# Reshaping a minibinder against a nuclear transport factor 2 family protein

The starting design was a 66-residue minibinder that lay with its first helix along the surface of its target, a nuclear transport factor 2 family protein from Sphingomonadales. All structures and binding changes described here were predicted by computer, and none was measured.

Target sequence: MPKQCTEVNLADWEDRIKRLEDAEAIRNLIASYGPAADRGDAKTVSEIWWKDGAYDVGGFGVSKGRVEIAALITGDTHRQLMAKGCAHILSPHEIDLEGDRATATGYSTVFRKSDSEYEAWRVSFNEWIFEKREDEWRAVLRVNRPVDGKGGLNEH

Starting binder sequence: SFLERMAEEVDEMIEDTEDEMIDLLMQMLRSKDEAEKADLRKRFDELGVIDKELYAMLRFIESMMS

Here is the predicted structure of the unmutated complex.
Amino acid sequence: MPKQCTEVNLADWEDRIKRLEDAEAIRNLIASYGPAADRGDAKTVSEIWWKDGAYDVGGFGVSKGRVEIAALITGDTHRQLMAKGCAHILSPHEIDLEGDRATATGYSTVFRKSDSEYEAWRVSFNEWIFEKREDEWRAVLRVNRPVDGKGGLNEH
Amino acid sequence: SFLERMAEEVDEMIEDTEDEMIDLLMQMLRSKDEAEKADLRKRFDELGVIDKELYAMLRFIESMMS
Repeated sequence: MPKQCTEVNLADWEDRIKRLEDAEAIRNLIASYGPAADRGDAKTVSEIWWKDGAYDVGGFGVSKGRVEIAALITGDTHRQLMAKGCAHILSPHEIDLEGDRATATGYSTVFRKSDSEYEAWRVSFNEWIFEKREDEWRAVLRVNRPVDGKGGLNEH
Repeated sequence: SFLERMAEEVDEMIEDTEDEMIDLLMQMLRSKDEAEKADLRKRFDELGVIDKELYAMLRFIESMMS
């Protein structure tokens, strides 16, 4: 006699699929940063954040809003990296979803060509806060801190 | 409400202004002509003043809604 192995709770499955889709959307946003920045696509980079979002880059200050975040990509430091040849590599991030809010943590490394080699120009730990608004995910905060060994992974 | 509609209008003006500012930043990045870059910078700075005024207007409208 068949029994509870055929029982399905559609609400539970829909919630599980929604959480997987949410996590995947966030992973795609994080993964898109490096290639967009490296090609000088300041518009695509700025669209990773909501209009009220911020990017706190340790040692360089806080960029608030899309225009200031876009200006990081067109600014002198980033142009010099692009002129040498650079790659912003973001590792897979650990994501913690809570409804319409998520946090993500992971490393990033900027490789820069130096003569005949590639050097790790900046190794950083990243903490992101994402929000879902109008059925779309975007960042509201990214904090990037260099990994330098002083008192731990991050210095203040 | 009237205040809500005003805030939405100003917010749309901010979005349009910032989109143009970002387009100007990308044009400056691609340009090899120093005179062209100076002109683009001037236009960017002019829009920046407008952008700040729009944010101030939005904050004022929002303060009246609370």

The binder's Glu18, Met21 and Ile22, with Phe44 from its second helix, gathered around the target's Val67. Further along, binder residues Leu25, Met26 and Leu29 covered a patch that included the target's Ala42, Ala70 and Thr74. The binder's Asp11 and Asp19 formed salt bridges with the target's Lys51 and Arg66, respectively.

Each step below made replacements in the binder and compared the result with the current lead, the best design up to that point.

## Step 1: Ile22 to Val and Tyr55 to Phe

Ile22 packed against the target's Lys43, Arg66, Val67 and Ala70, while Tyr55 only grazed its Lys51. Following the change to Val and Phe, respectively, the complex was predicted to be far less stable, and the starting design remained the lead.

No reliable pose emerged. Valine is a carbon shorter than isoleucine and may have left a gap at the centre of the interface, although the lost tyrosine hydroxyl could also have mattered.

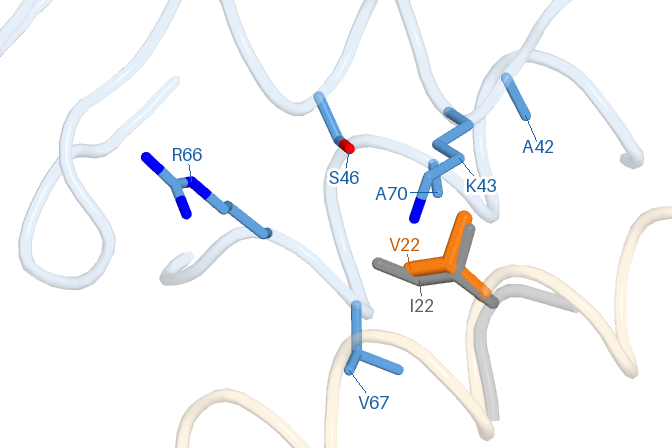
Ile22 to Val near the target's Lys43, Arg66, Val67 and Ala70, with the old side chain in gray, the new one in orange and target residues in blue. Each close-up shows one of several predicted models, with close polar atoms joined by dashes; the discussion ignores those that don't recur across predictions.

## Step 2: Leu25 to Val and Leu29 to Phe

Leu25 rested on the target's Ala70, Ala71 and Thr74, and Leu29 on its Thr74 and Arg79. With Val at 25 and Phe at 29, the complex was expected to form much less readily, and both were discarded.

The binder could not be placed with confidence. Valine has less reach and suits a helix less well than leucine, while phenylalanine adds a rigid ring, so either could have spoiled the fit.

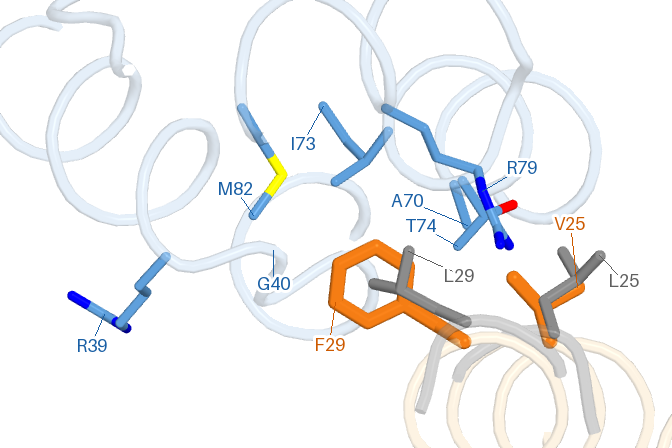
Leu25 to Val and Leu29 to Phe beside the target's Ala70, Thr74 and Arg79.

## Step 3: Glu18 to Ser and Leu25 to Asn

Glu18 leaned on the target's Val67, and Leu25 covered its Ala70, Ala71 and Thr74. When the binder carried Ser and Asn at these positions, its predicted affinity fell sharply, so the lead was unchanged.

Ser18 hardly reached Val67, and Asn25 traded the leucine's packing for a hydrogen bond to Thr74. The binder's Asp19 also lost its salt bridge to the target's Arg66. A hydrogen bond was probably poor compensation for the lost nonpolar contact.

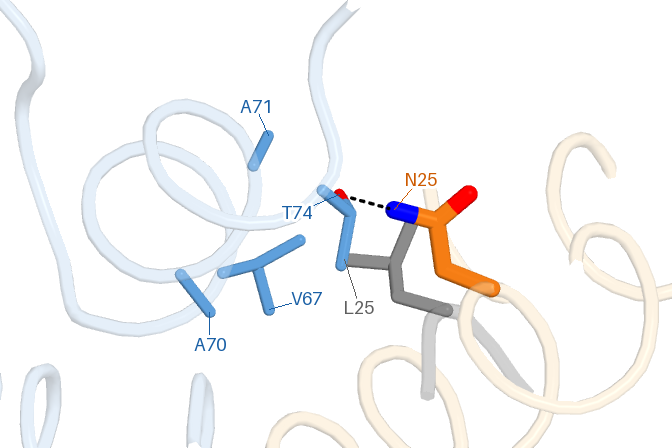
Leu25 to Asn facing the target's Ala70, Ala71 and Thr74.

## Step 4: Asp19 to Leu and Met26 to Leu

Asp19 paired with the target's Arg66, and Met26 lay against its Ala42 and Lys43. After both became leucine, the modelled complex was much less stable, and the variant was dropped.

Its position on the target was uncertain. Leu19 could not form a salt bridge, and branched Leu26 may have fitted less easily than flexible methionine, but their effects could not be separated.

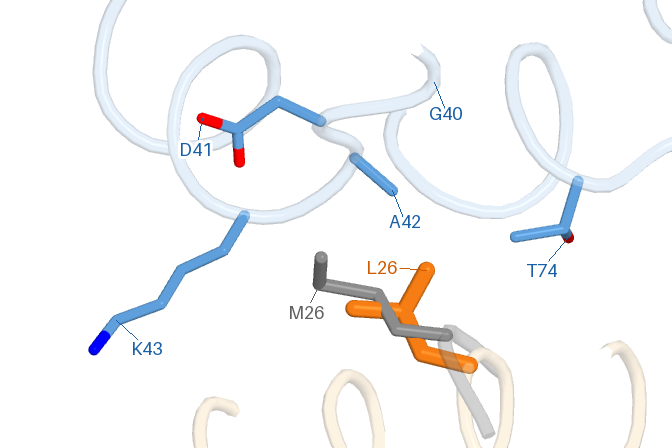
Met26 to Leu near the target's Ala42 and Lys43.

## Step 5: Met26 to Tyr

Met26, which packed on the target's Ala42 and Lys43, was replaced alone. With tyrosine there, the complex was predicted to form far less readily, and methionine stayed.

Tyr26 packed on target residues Gly40, Asp41 and Ala42 and made hydrogen bonds to the backbone of Gly40 and Ala42. These apparently favorable contacts did not explain the loss.

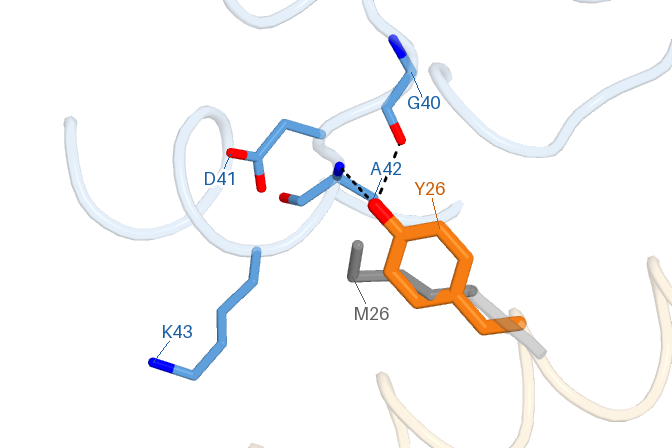
Met26 to Tyr beside the target's Gly40, Asp41, Ala42 and Lys43.

## Step 6: Ile22 to Glu and Met26 to Trp

Ile22 sat against the target's Val67 and Ala70, and both it and Met26 touched the target's Lys43. With Glu22 and Trp26, computed affinity dropped steeply, and neither was kept.

No dependable pose was found. Burying a carboxylate against nonpolar residues is costly, and the large indole may have crowded the neighbouring site.

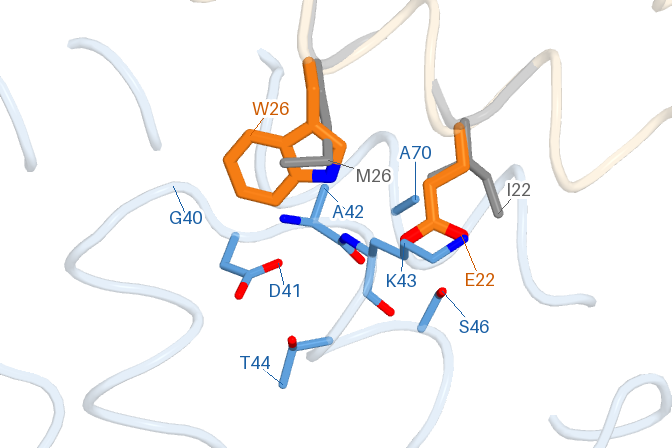
Ile22 to Glu and Met26 to Trp, laid onto the earlier design's pose near the target's Ala42, Lys43 and Ala70.

## Step 7: Met26 to Glu and Tyr55 to Trp

Met26 contacted the target's Ala42 and Lys43, while Tyr55 brushed its Lys51. Following replacement by Glu and Trp, respectively, the complex was predicted to be more stable, and this variant became the current lead.

Glu26 still packed on Ala42 and now made hydrogen bonds to the backbone of Ala42 and Lys43, despite the like charge of the target's Asp41 nearby. Trp55 packed against Lys51. Backbone amides at the start of a helix are good partners for a carboxylate, and an indole can cover a lysine's hydrocarbon stem, so either replacement may have helped.

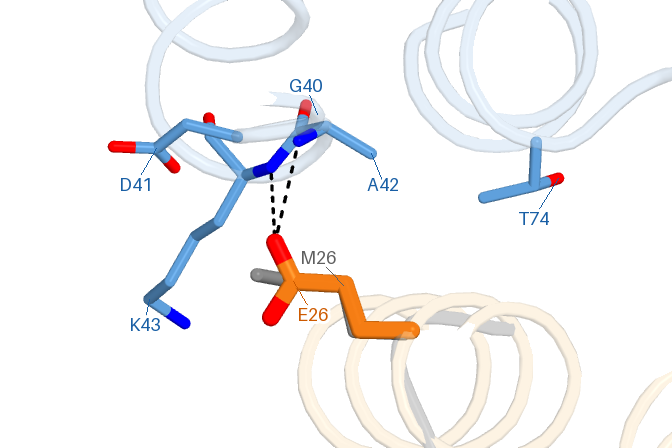
Met26 to Glu beside the target's Asp41, Ala42 and Lys43.

## Step 8: Glu18 to Ile and Leu25 to Gly

Glu18 touched the target's Val67, and Leu25 its Ala70, Ala71 and Thr74. With Ile18 and Gly25, the complex was expected to form much less readily, and the lead from step 7 stood.

Ile18 reached the target's Lys51 and Arg66 as well as Val67, but Gly25 made no lasting contact, and the binder's Glu26 lost its hydrogen bond to the target's Lys43. Glycine removes a side chain and loosens a helix, which may have outweighed any added packing.

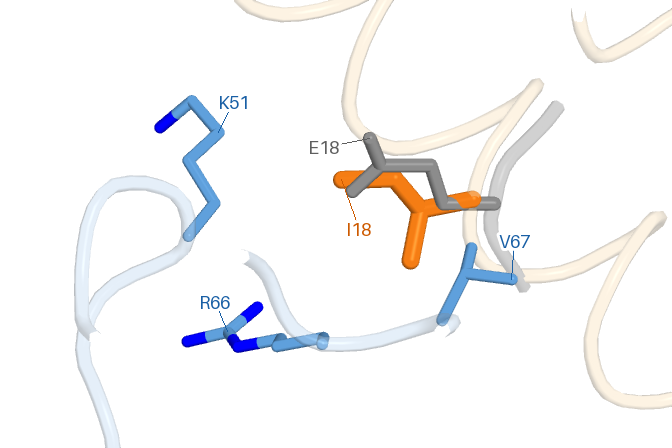
Glu18 to Ile among the target's Lys51, Arg66 and Val67.

## Step 9: Ile22 to Lys

Ile22, nestled among the target's Lys43, Arg66, Val67 and Ala70, was changed alone. When the binder carried lysine there, its predicted affinity fell greatly, so isoleucine was retained.

The model gave no trustworthy pose. Lysine would bring a positive charge into a greasy site flanked by basic residues. Together with the valine and glutamate variants, this suggested a need for a nonpolar side chain of sufficient size.

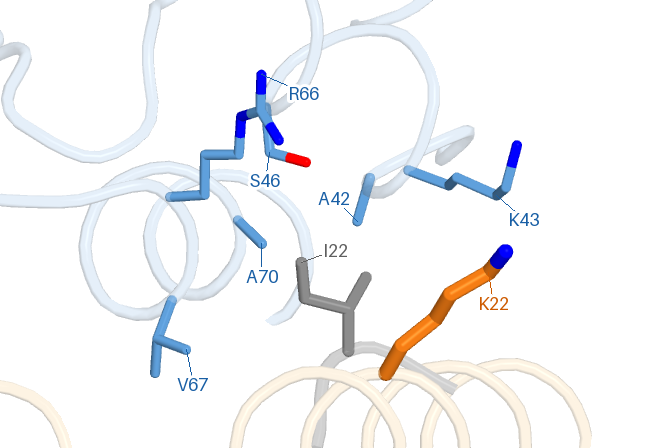
Ile22 to Lys amid the target's Lys43, Arg66, Val67 and Ala70.

## Step 10: Glu15 to Trp

Glu15 had no persistent contact with the target. Following its replacement by tryptophan, the modelled complex was more stable, and the variant took over as the current lead.

Trp15 packed on the target's Trp50, Lys51, Arg66 and Arg138, while the salt bridge to the target's Lys43 passed from the binder's Asp19 to its Asp23. Aromatic rings pair well with the long stems and charged tips of lysine and arginine, so the gain probably came from engaging this patch.

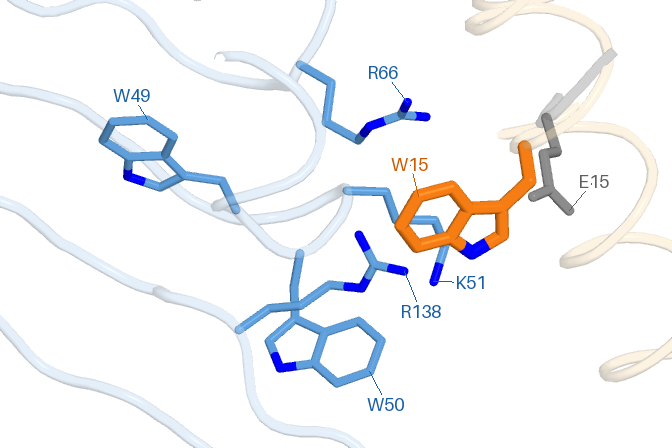
Glu15 to Trp near the target's Trp50, Lys51, Arg66 and Arg138.

## Step 11: Trp55 to Val

In the current lead, Trp55 lay on the target's Lys51 and Asp52. With valine in its place, the complex was predicted to form less readily, and tryptophan was kept.

Val55 made no steady contact, and a new salt bridge from the binder's Glu18 to the target's Arg66 did not make up the difference. The second helix apparently needed a large side chain here to reach the target.

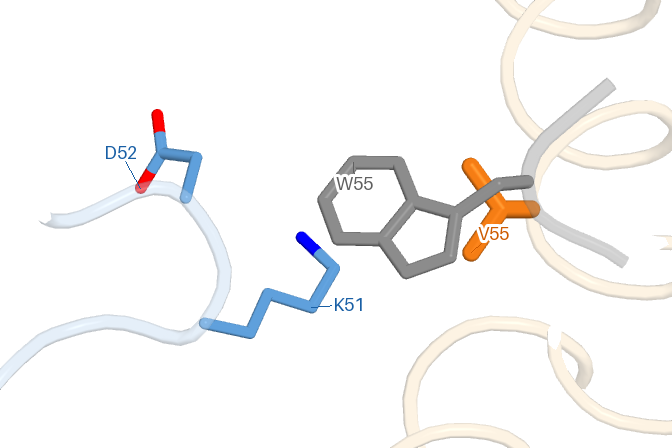
Trp55 to Val opposite the target's Lys51 and Asp52.

## Step 12: Asp11 to Gly and Leu29 to Met

Asp11 formed a salt bridge with the target's Lys51, and Leu29 packed on its Thr74 and Arg79. When the binder carried Gly11 and Met29, its computed affinity rose, making this the current lead.

Gly11 scarcely touched Lys51, and Met29 kept the leucine's partners. The binder's Trp15 gained a backbone hydrogen bond with the target's Arg66, but its Glu8 and Asp19 came close to the target's like-charged Glu134 and Glu47, respectively. The helix may have settled more comfortably, though the contacts gave no clear reason to credit either replacement.

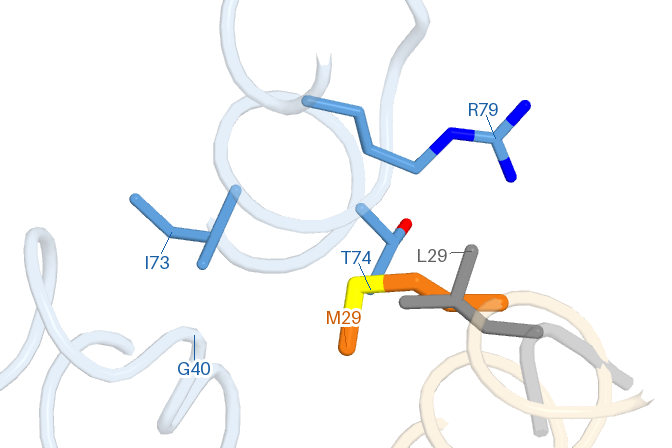
Leu29 to Met beside the target's Thr74 and Arg79.

## Step 13: Glu18 to Tyr

Glu18 still rested on the target's Val67. After it became tyrosine, the complex was predicted to be far less stable, and the lead did not change.

No convincing pose remained. The ring may have been too bulky, but the smaller serine and isoleucine had also appeared in poor variants, so glutamate's shape or charge may have mattered too.

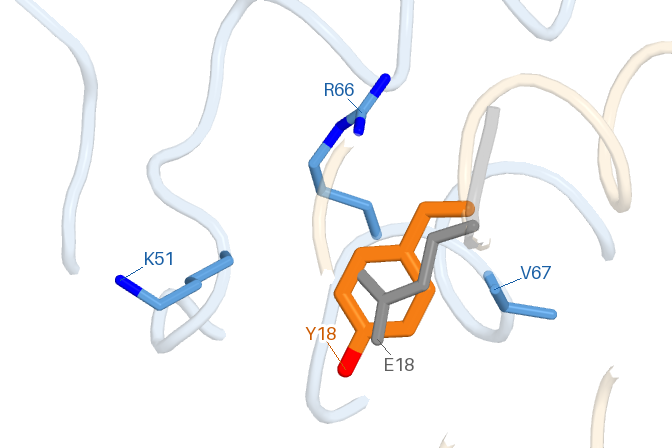
Glu18 to Tyr, laid onto the earlier design's pose near the target's Lys51, Arg66 and Val67.

## Step 14: Leu25 to Thr and Glu26 to Asn

Leu25 spanned the target's Ala70, Ala71 and Thr74, while Glu26 bonded to the backbone of its Ala42 and Lys43. With Thr25 and Asn26, the complex was expected to form far less readily, and both were rejected.

Thr25 packed only on Thr74, and Asn26 skimmed the surface without the hydrogen bonds. The binder's Trp15 also slipped off the target's Lys51. Both new side chains were probably too short to do their predecessors' work.

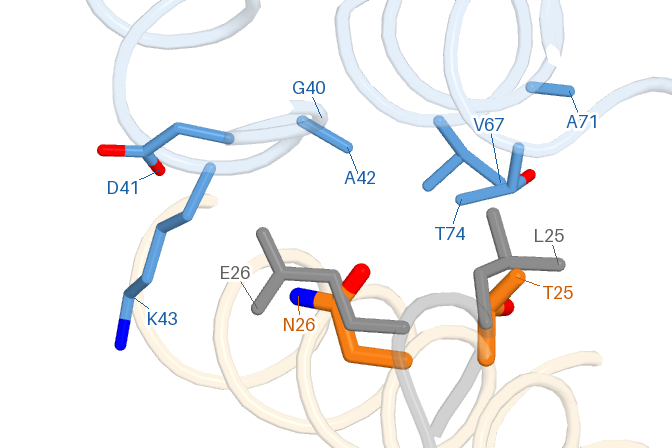
Leu25 to Thr and Glu26 to Asn near the target's Ala42, Lys43, Ala71 and Thr74.

## Step 15: Met21 to Ala and Arg30 to Glu

Met21 packed on the target's Val67, and Arg30 lightly touched its Arg39 and Gly40. When the binder carried Ala21 and Glu30, its predicted affinity fell a long way, and the lead from step 12 held.

Ala21 barely met Val67, and Glu30 had no stable partner. The binder shifted, bringing its Leu25 onto the target's Ala42 and Lys43. Losing the methionine may have let the helix slide, although the charge reversal could have contributed.

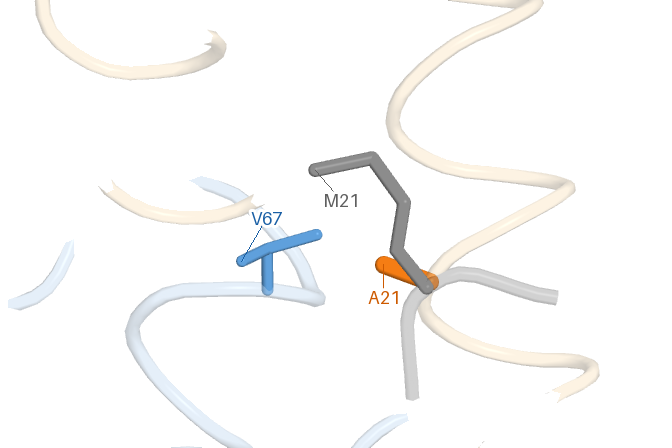
Met21 to Ala opposite the target's Val67.

## Step 16: Trp15 to Gln and Asp19 to Glu

Trp15 covered the target's Trp50, Lys51, Arg66 and Arg138. Asp19 touched the target's Lys43, paired with its Arg66 and lay near its Glu47. Following the change to Gln15 and Glu19, the modelled complex was less stable, and the variant was set aside.

Gln15 made no lasting contact, while Glu19 lost the salt bridge yet stayed near Glu47. Losing the ring probably hurt, given step 10, and the longer acid may have added to the cost.

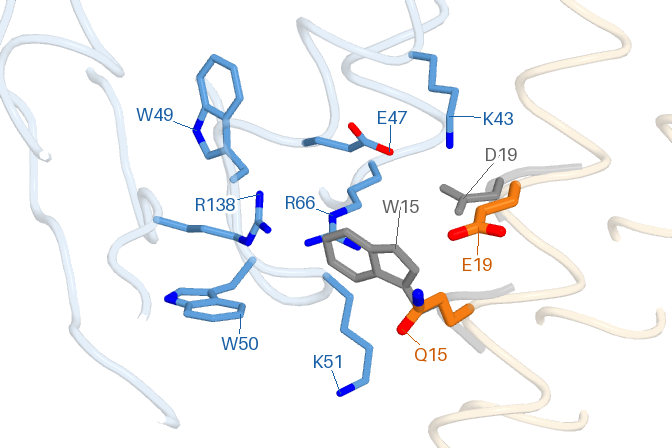
Trp15 to Gln and Asp19 to Glu near the target's Glu47, Trp50, Lys51, Arg66 and Arg138.

## Step 17: Leu58 to Tyr

Leu58, on the second helix, only just reached the target's Lys51. With tyrosine there, the complex was predicted to form about as readily, and the current lead was retained.

Tyr58 packed on Lys51 and made a hydrogen bond to it. Such a bond at the rim of an interface competes with water, which may explain why it brought no clear benefit.

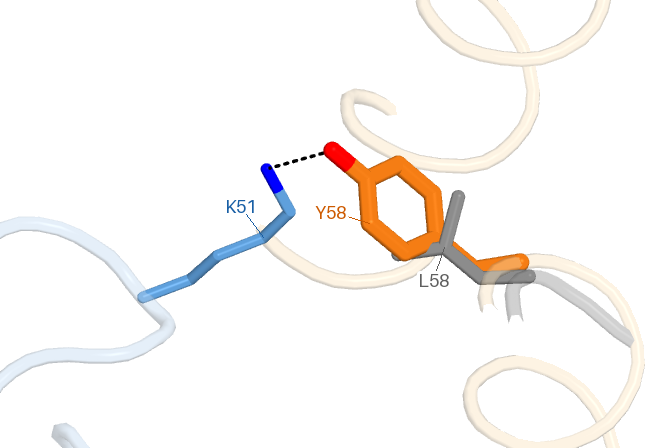
Leu58 to Tyr beside the target's Lys51.

## Step 18: Trp15 to Leu and Phe44 to Trp

Trp15 lay across the target's Trp50, Lys51, Arg66 and Arg138, and Phe44 touched its Val67. When the binder carried Leu15 and Trp44, its computed affinity fell, and neither was adopted.

Trp44 still packed on Val67, but Leu15 held only Lys51. Nonpolar character alone seemed unable to replace the broad indole, although a cost from Trp44 could not be excluded.

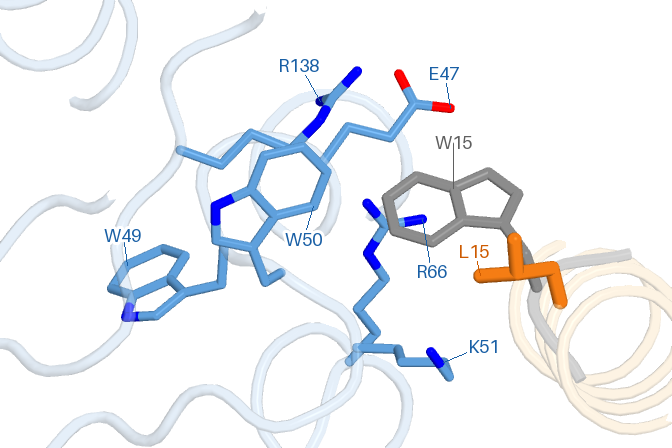
Trp15 to Leu near the target's Trp50, Lys51, Arg66 and Arg138.

## The final design

The best design came from step 12 and carried Asp11 to Gly, Glu15 to Trp, Met26 to Glu, Leu29 to Met and Tyr55 to Trp. It was predicted to bind far better than the starting design, with a confidently modelled interface.

Final binder sequence: SFLERMAEEVGEMIWDTEDEMIDLLEQMMRSKDEAEKADLRKRFDELGVIDKELWAMLRFIESMMS

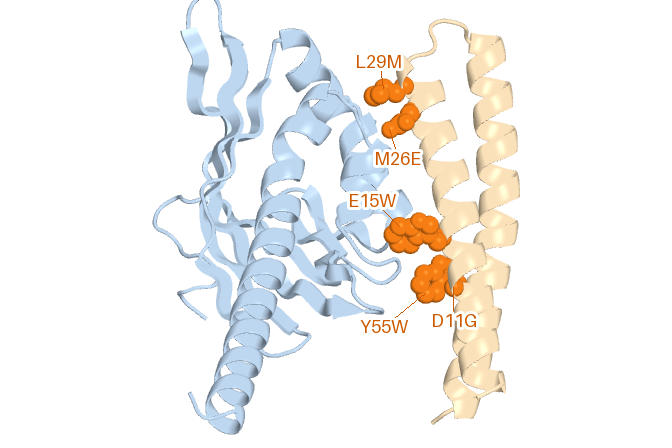
The whole final complex, with the target in pale blue, the binder in pale orange and the side chains that differ from the start as orange spheres.

## What this target wants from a binder

The predictions favored a nonpolar core on the target's Val67, Ala70, Ala71 and Thr74, supplied by the binder's Met21, Ile22, Leu25 and Phe44, with Met29 at one end and Glu18 alongside. Charge at position 22 and a tyrosine at 18 were strongly disfavored. Variants with smaller or polar residues at 25 all fared badly, although each carried a second replacement.

Around the target's Lys51, the predictions favored large aromatic side chains: the binder's Trp15, which also reached the target's Arg66 and Arg138, and its Trp55. Smaller residues at either position were best avoided, whereas the salt bridge from binder position 11 proved dispensable.

The preferred design also placed the binder's Asp19 against the target's Arg66, Asp23 against its Lys43, and Glu26 against the backbone of its Ala42 and Lys43. Aromatic rings at position 26 were disfavored. Added hydrogen bonds did not by themselves ensure better predicted binding, and the gains came from keeping the core intact while reworking its edges.